Target, carbon monoxide dehydrogenase from Sulfolobaceae: MNEISGKEEIRDKEVAIKILGNKDNLLKCTPNVTKVEGNKFTAEMKMGPLQIELEGEIRDFQVLNNEVKNVIEVSGPGIIITINTNVKVEDKYVEWHASYDVRGPLSNAIRKTIDSKAKEVTKEIIACTLSLINVSNNS

Starting design, a 76-residue minibinder: SLREKKRRAAREIRRMFNEAARKHPRFAREFRNDLRFFLRQLARLKTEESVDELLEIARETLRDMEGEAEAAEARQ

Here is the predicted structure of the unmutated complex.
Amino acid sequence: MNEISGKEEIRDKEVAIKILGNKDNLLKCTPNVTKVEGNKFTAEMKMGPLQIELEGEIRDFQVLNNEVKNVIEVSGPGIIITINTNVKVEDKYVEWHASYDVRGPLSNAIRKTIDSKAKEVTKEIIACTLSLINVSNNS
Amino acid sequence: SLREKKRRAAREIRRMFNEAARKHPRFAREFRNDLRFFLRQLARLKTEESVDELLEIARETLRDMEGEAEAAEARQ
């Protein structure tokens, strides 16, 4: 099961929604991005002996009341990764959930490494995004 | 030596992928694309250990691709 989740304290619900609702923050918090064009980006990642260029797209970005949802699709040679993220903003907390699916022949050959990397990247995006919220909440 | 190990690995990768492309001509483009990818990766490697790792990854990737090609061909 490729899912991770968490719950973090916030001071201002409306600031959190504003920060999370800006997809540029999502791109800023995506590691190893080398090029951005609108909702599309290029990233480079090292996985074992491999140095891989990946192409990504932010899809289905939605801000609905107190929820922010998005889908990021990433592809490379023999690799397709889909990351679904849902953040629910409450008065004093954000609750977040992310799931990721990794498939393709190269992905299968490096399953342990690419699954670990996908999890690491997802955690880095979330930590970065939460940091932006915390900075905005602090005077 | 690293140079000799890379030459042997390159020869093996070319052999494996070209053989697969001949066996499954409808998927030759995919096998050829991956051949180029693995040779580019090999050129960058600086240790004998990473060459061994890459060769194993190439073998496993090819095995998976051949399985997919065989499954697609069996449906006809």

The site was a largely nonpolar surface assembled from three parts of the target: a loop and strand running from G48 to I52, a loop carrying P77 and G78, and a helix presenting P105, L106, N108, A109 and I110. All structures and binding effects described here were predicted by a model, not measured in experiments.

The starting binder met this surface with its second and third helices. From helix 2, F37 lay against target L50, P77 and L106, while Q41 and R44 met the target strand around Q51. Binder L45, in the following loop, covered target P49. From helix 3, I57 bridged target P49, L50 and I110, and binder E60, T61, D64 and M65 lined the target helix. This design served as the first lead.

The first mutant carried F to Q at position 38, in helix 2, and it ranked far lower than the starting design. F38 had only grazed target L106, yet with Q38 the model could not place the binder reliably. So slight a contact did not explain the loss. The aromatic ring may have supported the binder's own helix packing, a job for which a polar amide is poorly suited.

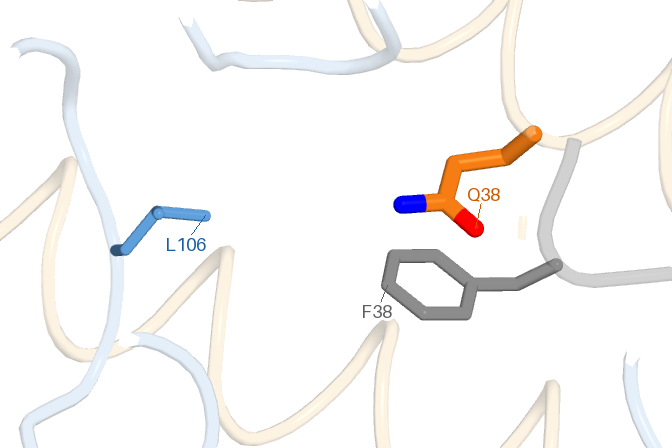
F to Q at binder position 38 beside target L106, with the old side chain in gray, the new one in orange and target residues in blue. Only one of the repeated predictions is pictured each time, with dashes for its possible hydrogen bonds; the text counts only contacts that most of the models share.

L to D at position 54 and E to R at position 68, both in helix 3, were tested together. Computed binding went down sharply. Binder L54 had been in marginal contact with target P49 and L50, and E68 with target P105, and the mutant had no dependable bound arrangement. A carboxylate in place of leucine beside a nonpolar patch was a plausible cause, although the two substitutions were not separated.

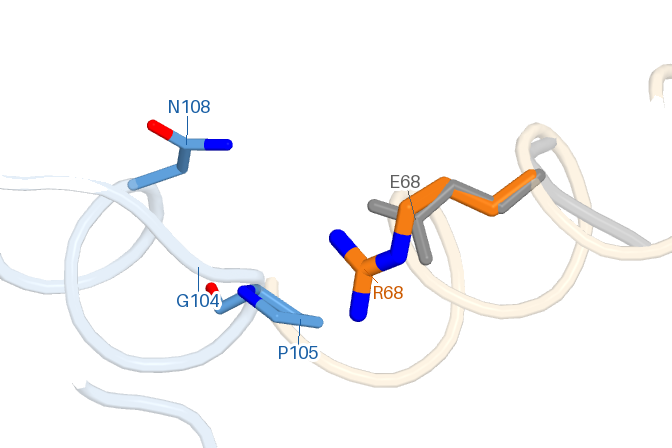
E to R at position 68, overlaid on the earlier design's pose, with target G104, P105 and N108.

With T to D at position 61, in helix 3, the modelled interaction got much weaker. T61 had rested on target P105 and L106, whereas D61 hydrogen-bonded to target S107 and touched I110 in a shifted pose. Binder N33, F38 and E68 found new partners, but F37 left target P77, and D64 lost both its contact with target P105 and its hydrogen bond to N108. Burying a charge against proline and leucine is costly, which probably drove the move.

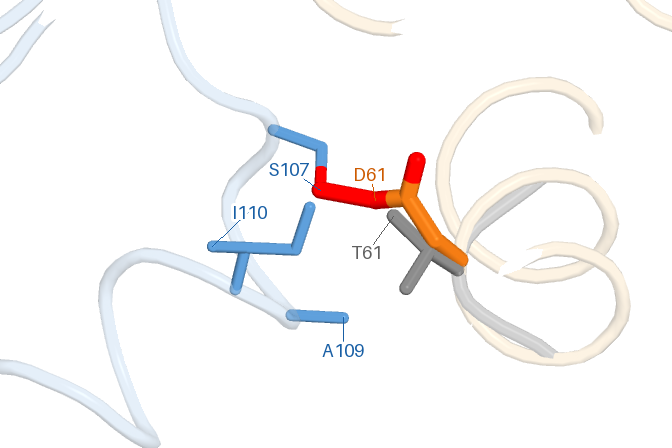
T to D at position 61, with the old binder overlaid on the new pose and target S107, A109 and I110 drawn.

Another helix 3 pair, E to K at position 53 and D to F at position 64, was predicted to be strongly deleterious. E53 had just reached target P49, while D64 had sat against target P105 and hydrogen-bonded to N108. No convincing complex emerged for the mutant. Phenylalanine cannot make that side-chain hydrogen bond, but the charge reversal at position 53 could also have contributed.

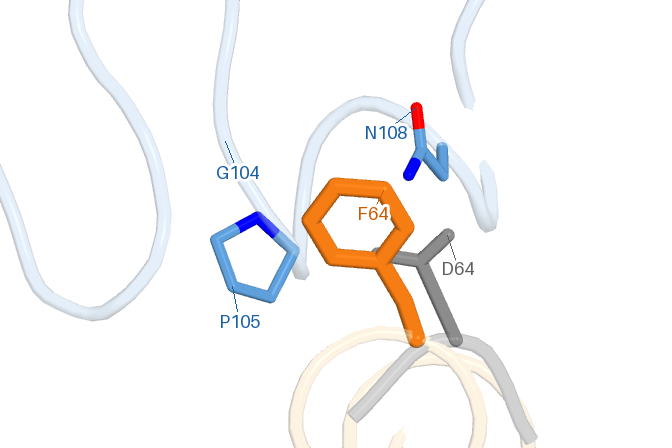
D to F at position 64, with target G104, P105 and N108.

F to A at position 37, in helix 2, sent computed binding far down. The F37 ring had touched target L50, P77 and L106, linking all three parts of the site, and with alanine the binder's placement became uncertain. A methyl group presumably could not fill the space where those nonpolar residues met.

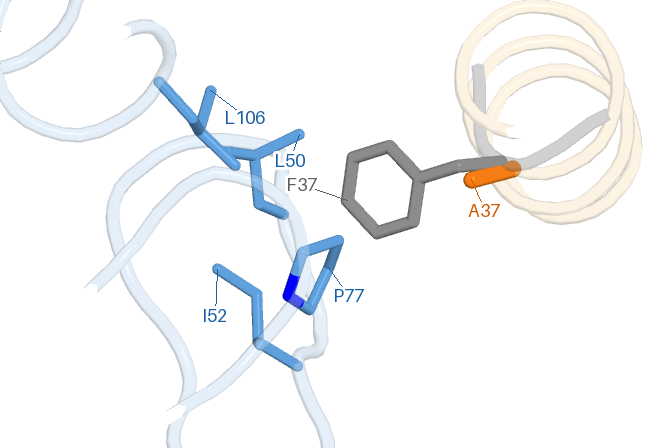
F to A at position 37, overlaid on the earlier design's pose, with target L50, I52, P77 and L106.

The substitution of E to Q at position 60, in helix 3, was predicted to be neutral, and the starting design remained the current lead. Both side chains leaned on target A109. Glutamine has much the same shape as glutamate, so the negative charge appeared to matter little here.

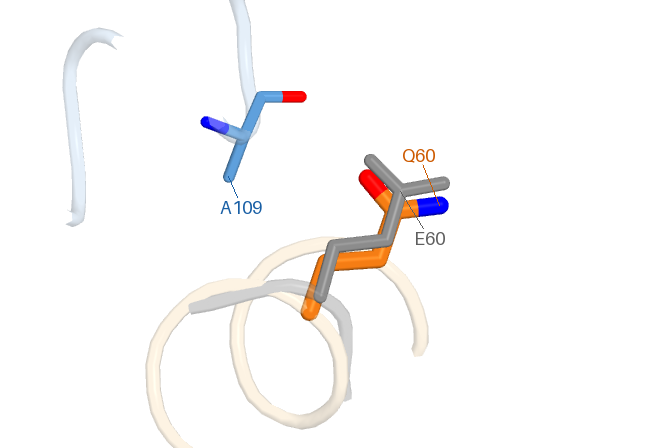
E to Q at position 60, with target A109.

The next mutant combined Q to N at position 41, in helix 2, with S to D at position 50, in helix 3. It ranked higher and became the current lead, carrying both substitutions forward. Although shorter by a methylene, N41 preserved the glutamine's contact with target L50 and its hydrogen bond to the backbone of target Q51. Binder D50 settled against target P49, which serine had only brushed, and binder L54 now pressed on target L50. The pair seemed to give a closer fit around this loop and strand, but neither substitution could be credited alone.

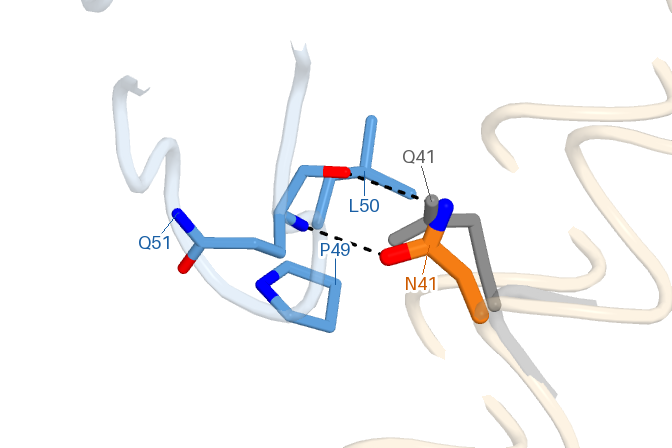
Q to N at position 41, with target P49, L50 and Q51.

E to L at position 60 left computed binding about level with the current lead and was not kept. Leucine lay against target A109 as glutamate had. A more hydrophobic side chain apparently had little extra to gain from so small a partner.

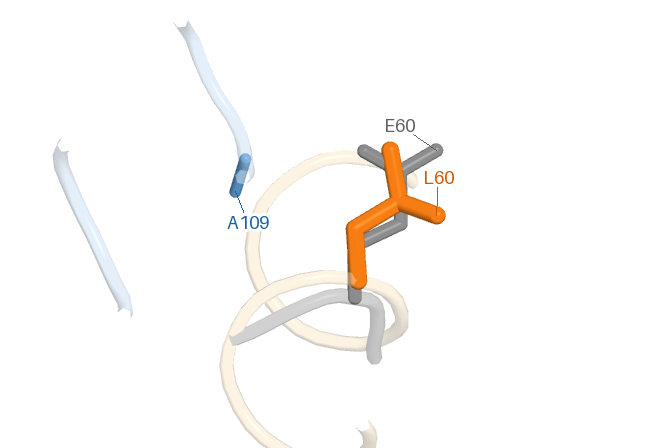
E to L at position 60, with target A109.

After E to Q at position 68, the modelled interaction was essentially unchanged, and the current lead stayed. Either residue only skimmed target P105 from this far part of helix 3. That suggested a peripheral position where the negative charge was dispensable.

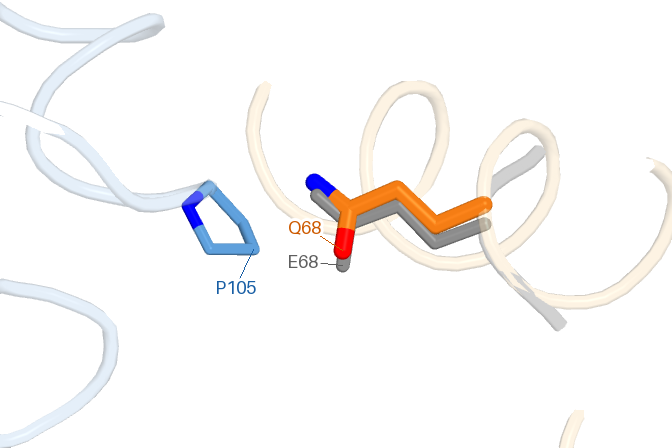
E to Q at position 68, with target P105.

A mutant with N to W at position 41 and E to F at position 68 ranked far below the current lead. N41 had fitted against target L50 while bonding to the Q51 backbone, and E68 had hardly reached target P105. With the two aromatic residues, the model found no trustworthy pose. An indole was probably hard to accommodate so close to the target strand, though a cost from F68 could not be excluded.

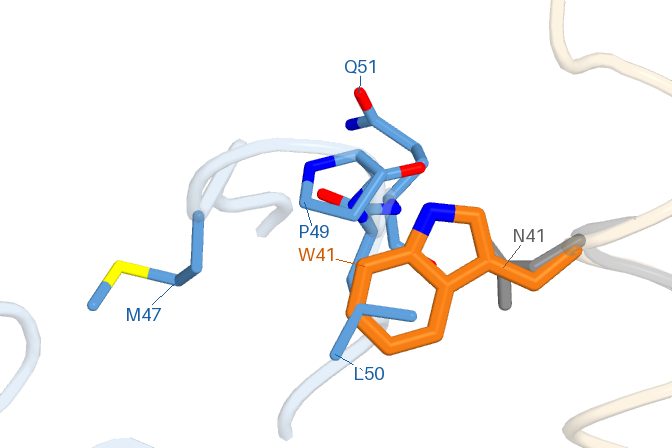
N to W at position 41, overlaid on the earlier design's pose, with target M47, P49, L50 and Q51.

F to K at position 37 was predicted to be deleterious. In the current lead, F37 nestled among target L50, I52, P77 and L106. K37 instead hydrogen-bonded to target S75 and lay along G76 and P77, and the binder shifted. Binder D34 gained a hydrogen bond to the backbone of target G78, R36 formed a salt bridge with target E55, and F38 reached target P77. In exchange, N41 lost its hold on target L50 and Q51, and L45 left target P49. The new polar contacts apparently did not repay these losses. Together with the alanine result, this suggested that position 37 needed both bulk and nonpolar character.

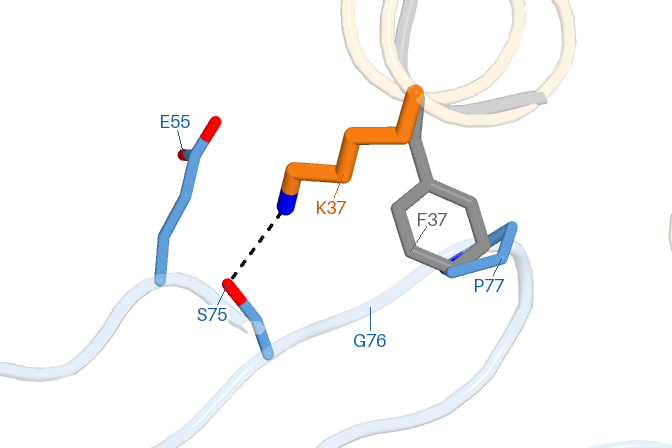
F to K at position 37, with the old binder overlaid on the new pose and target E55, S75, G76 and P77 drawn.

With E to R at position 60, computed binding went up, and the mutant became the current lead. R60 retained the contact with target A109 and added a hydrogen bond to that residue's backbone. Glutamate, glutamine and leucine had all touched A109 without such a bond and had ranked alike. The gain therefore probably came from arginine's long reach, which could bring a donor group to the backbone carbonyl.

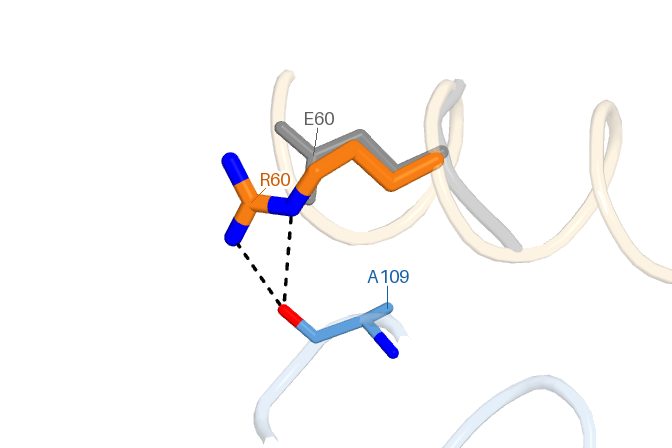
E to R at position 60, with target A109.

I to L at position 57, in helix 3, made the modelled interaction much weaker. I57 had spanned target P49, L50 and I110, and leucine kept P49 and L50 but lost I110. The pose moved, bringing binder D34 into hydrogen bonds with target S107 while separating F37 from target P77, F38 from target L50, and L45 from target P49. Because the two residues are isomers of similar hydrophobicity, shape was the likely cause: branching at the beta carbon may have let isoleucine fit against both sides of the site.

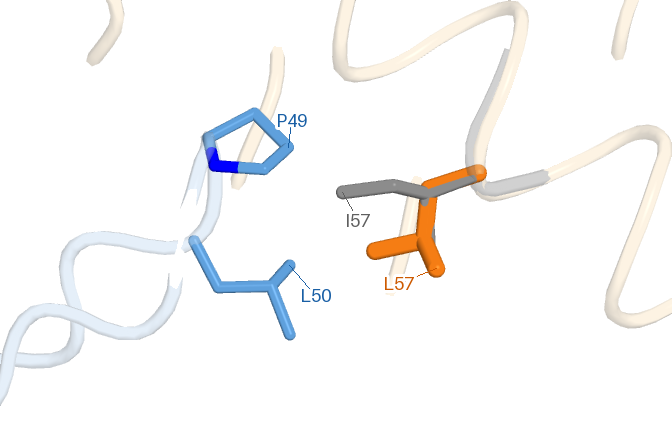
I to L at position 57, with the old binder overlaid on the new pose and target P49 and L50 drawn.

N to Y at position 41 was paired with L to V at position 45, in the loop after helix 2, and computed binding fell steeply. N41 had held the target strand at L50 and Q51, and L45 had covered target P49. The mutant could not be positioned with confidence. Tyrosine may have crowded the strand, the shorter valine may have fallen short of the proline, or both.

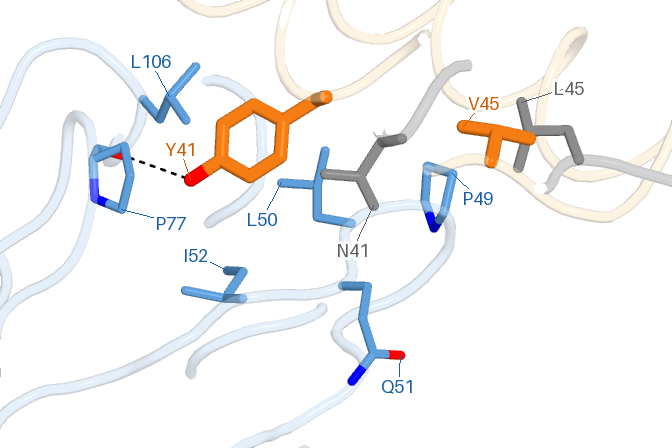
N to Y at position 41 and L to V at position 45, with target P49, L50, Q51, I52, P77 and L106.

D to R at position 34, in helix 2, was predicted to be beneficial and was carried into the current lead. D34 had scarcely reached target P77 and G78, whereas R34 lay against P77. No salt bridge or hydrogen bond appeared, so the benefit more likely came from the longer side chain covering the proline ring than from a specific charge pairing.

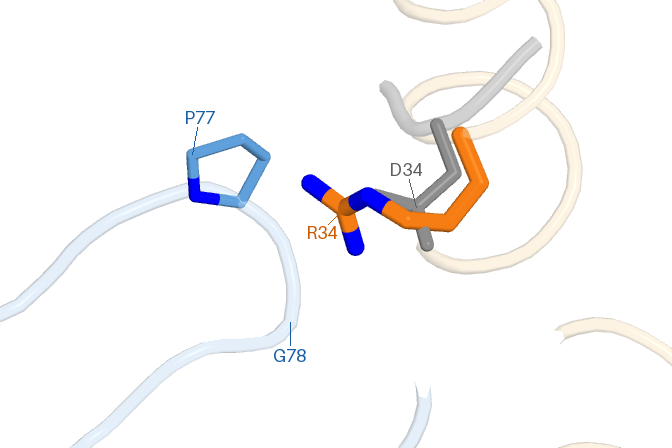
D to R at position 34, with target P77 and G78.

The combination of N to F at position 41 and L to M at position 45 ranked far lower than the current lead. Where N41 had engaged target L50 and Q51, and L45 target P49, the mutant gave no reliable interface. A phenyl ring is bulkier than asparagine and cannot replace its hydrogen bond to the backbone, while flexible methionine may have covered the proline less well. Their separate effects remained unknown.

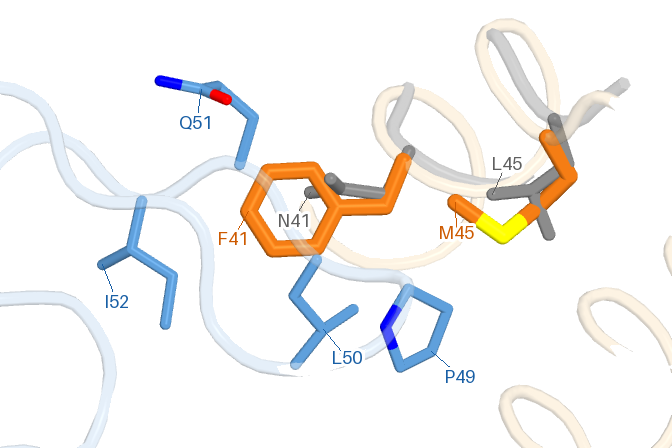
N to F at position 41 and L to M at position 45, overlaid on the earlier design's pose, with target P49, L50, Q51 and I52.

When N to V at position 41 was joined with T to F at position 61, the modelled interaction weakened greatly. N41 had bonded to the target Q51 backbone and T61 had fitted against target P105 and L106, but the mutant lacked a credible pose. Valine removed the amide, and phenylalanine put a large ring where a small residue had met the target helix. Either could have accounted for the result.

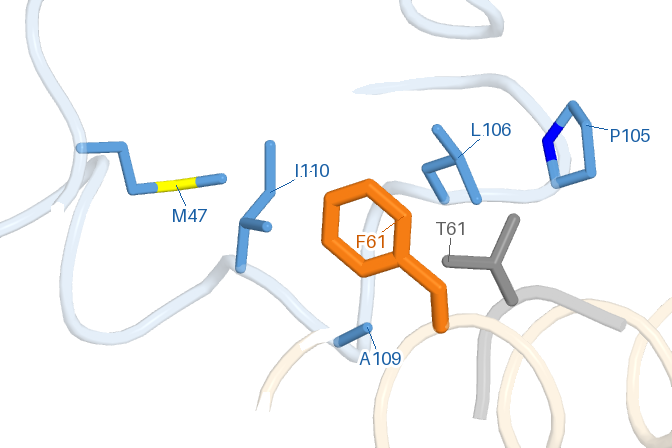
T to F at position 61, with target M47, P105, L106, A109 and I110.

The best design overall carried D to R at position 34, Q to N at position 41, S to D at position 50 and E to R at position 60. It ranked far higher than the starting design, and its interface was predicted with confidence.

Final sequence: SLREKKRRAAREIRRMFNEAARKHPRFAREFRNRLRFFLRNLARLKTEEDVDELLEIARRTLRDMEGEAEAAEARQ

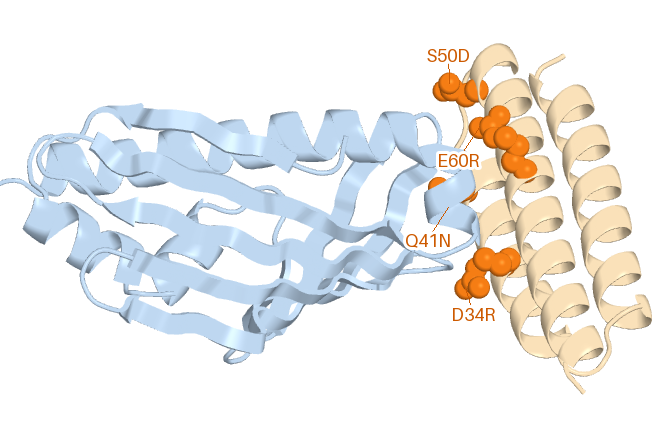
The whole final complex, with the target in pale blue, the binder in pale orange and the side chains that differ from the start as orange spheres.

For this target, the predictions favored a closely fitted nonpolar center. Binder F37 supplied a large ring between target L50, I52, P77 and L106, I57 bridged target P49, L50 and I110, and the small, uncharged T61 met target P105 and L106. F38, which lay against target L50 in the final complex, was also strongly preferred to glutamine. Binder L45 and L54 covered target P49, but they were changed only in pairs, so their individual importance was less certain.

Around that center, the predictions favored side chains that reached the target's backbone or proline rings: arginine at position 60 for the A109 backbone, arginine at 34 for P77, and the combination of asparagine at 41 for the Q51 backbone with aspartate at 50 for P49. Binder D64 kept its hydrogen bond to target N108, and position 68 tolerated the loss of its charge. The changes to avoid, by these predictions, were shrinking F37, putting charged or strongly polar groups at 37, 38 or 61, and altering the branching at 57. Aromatic or nonpolar replacements for the amide at 41 also appeared unfavorable, although each came with a second substitution.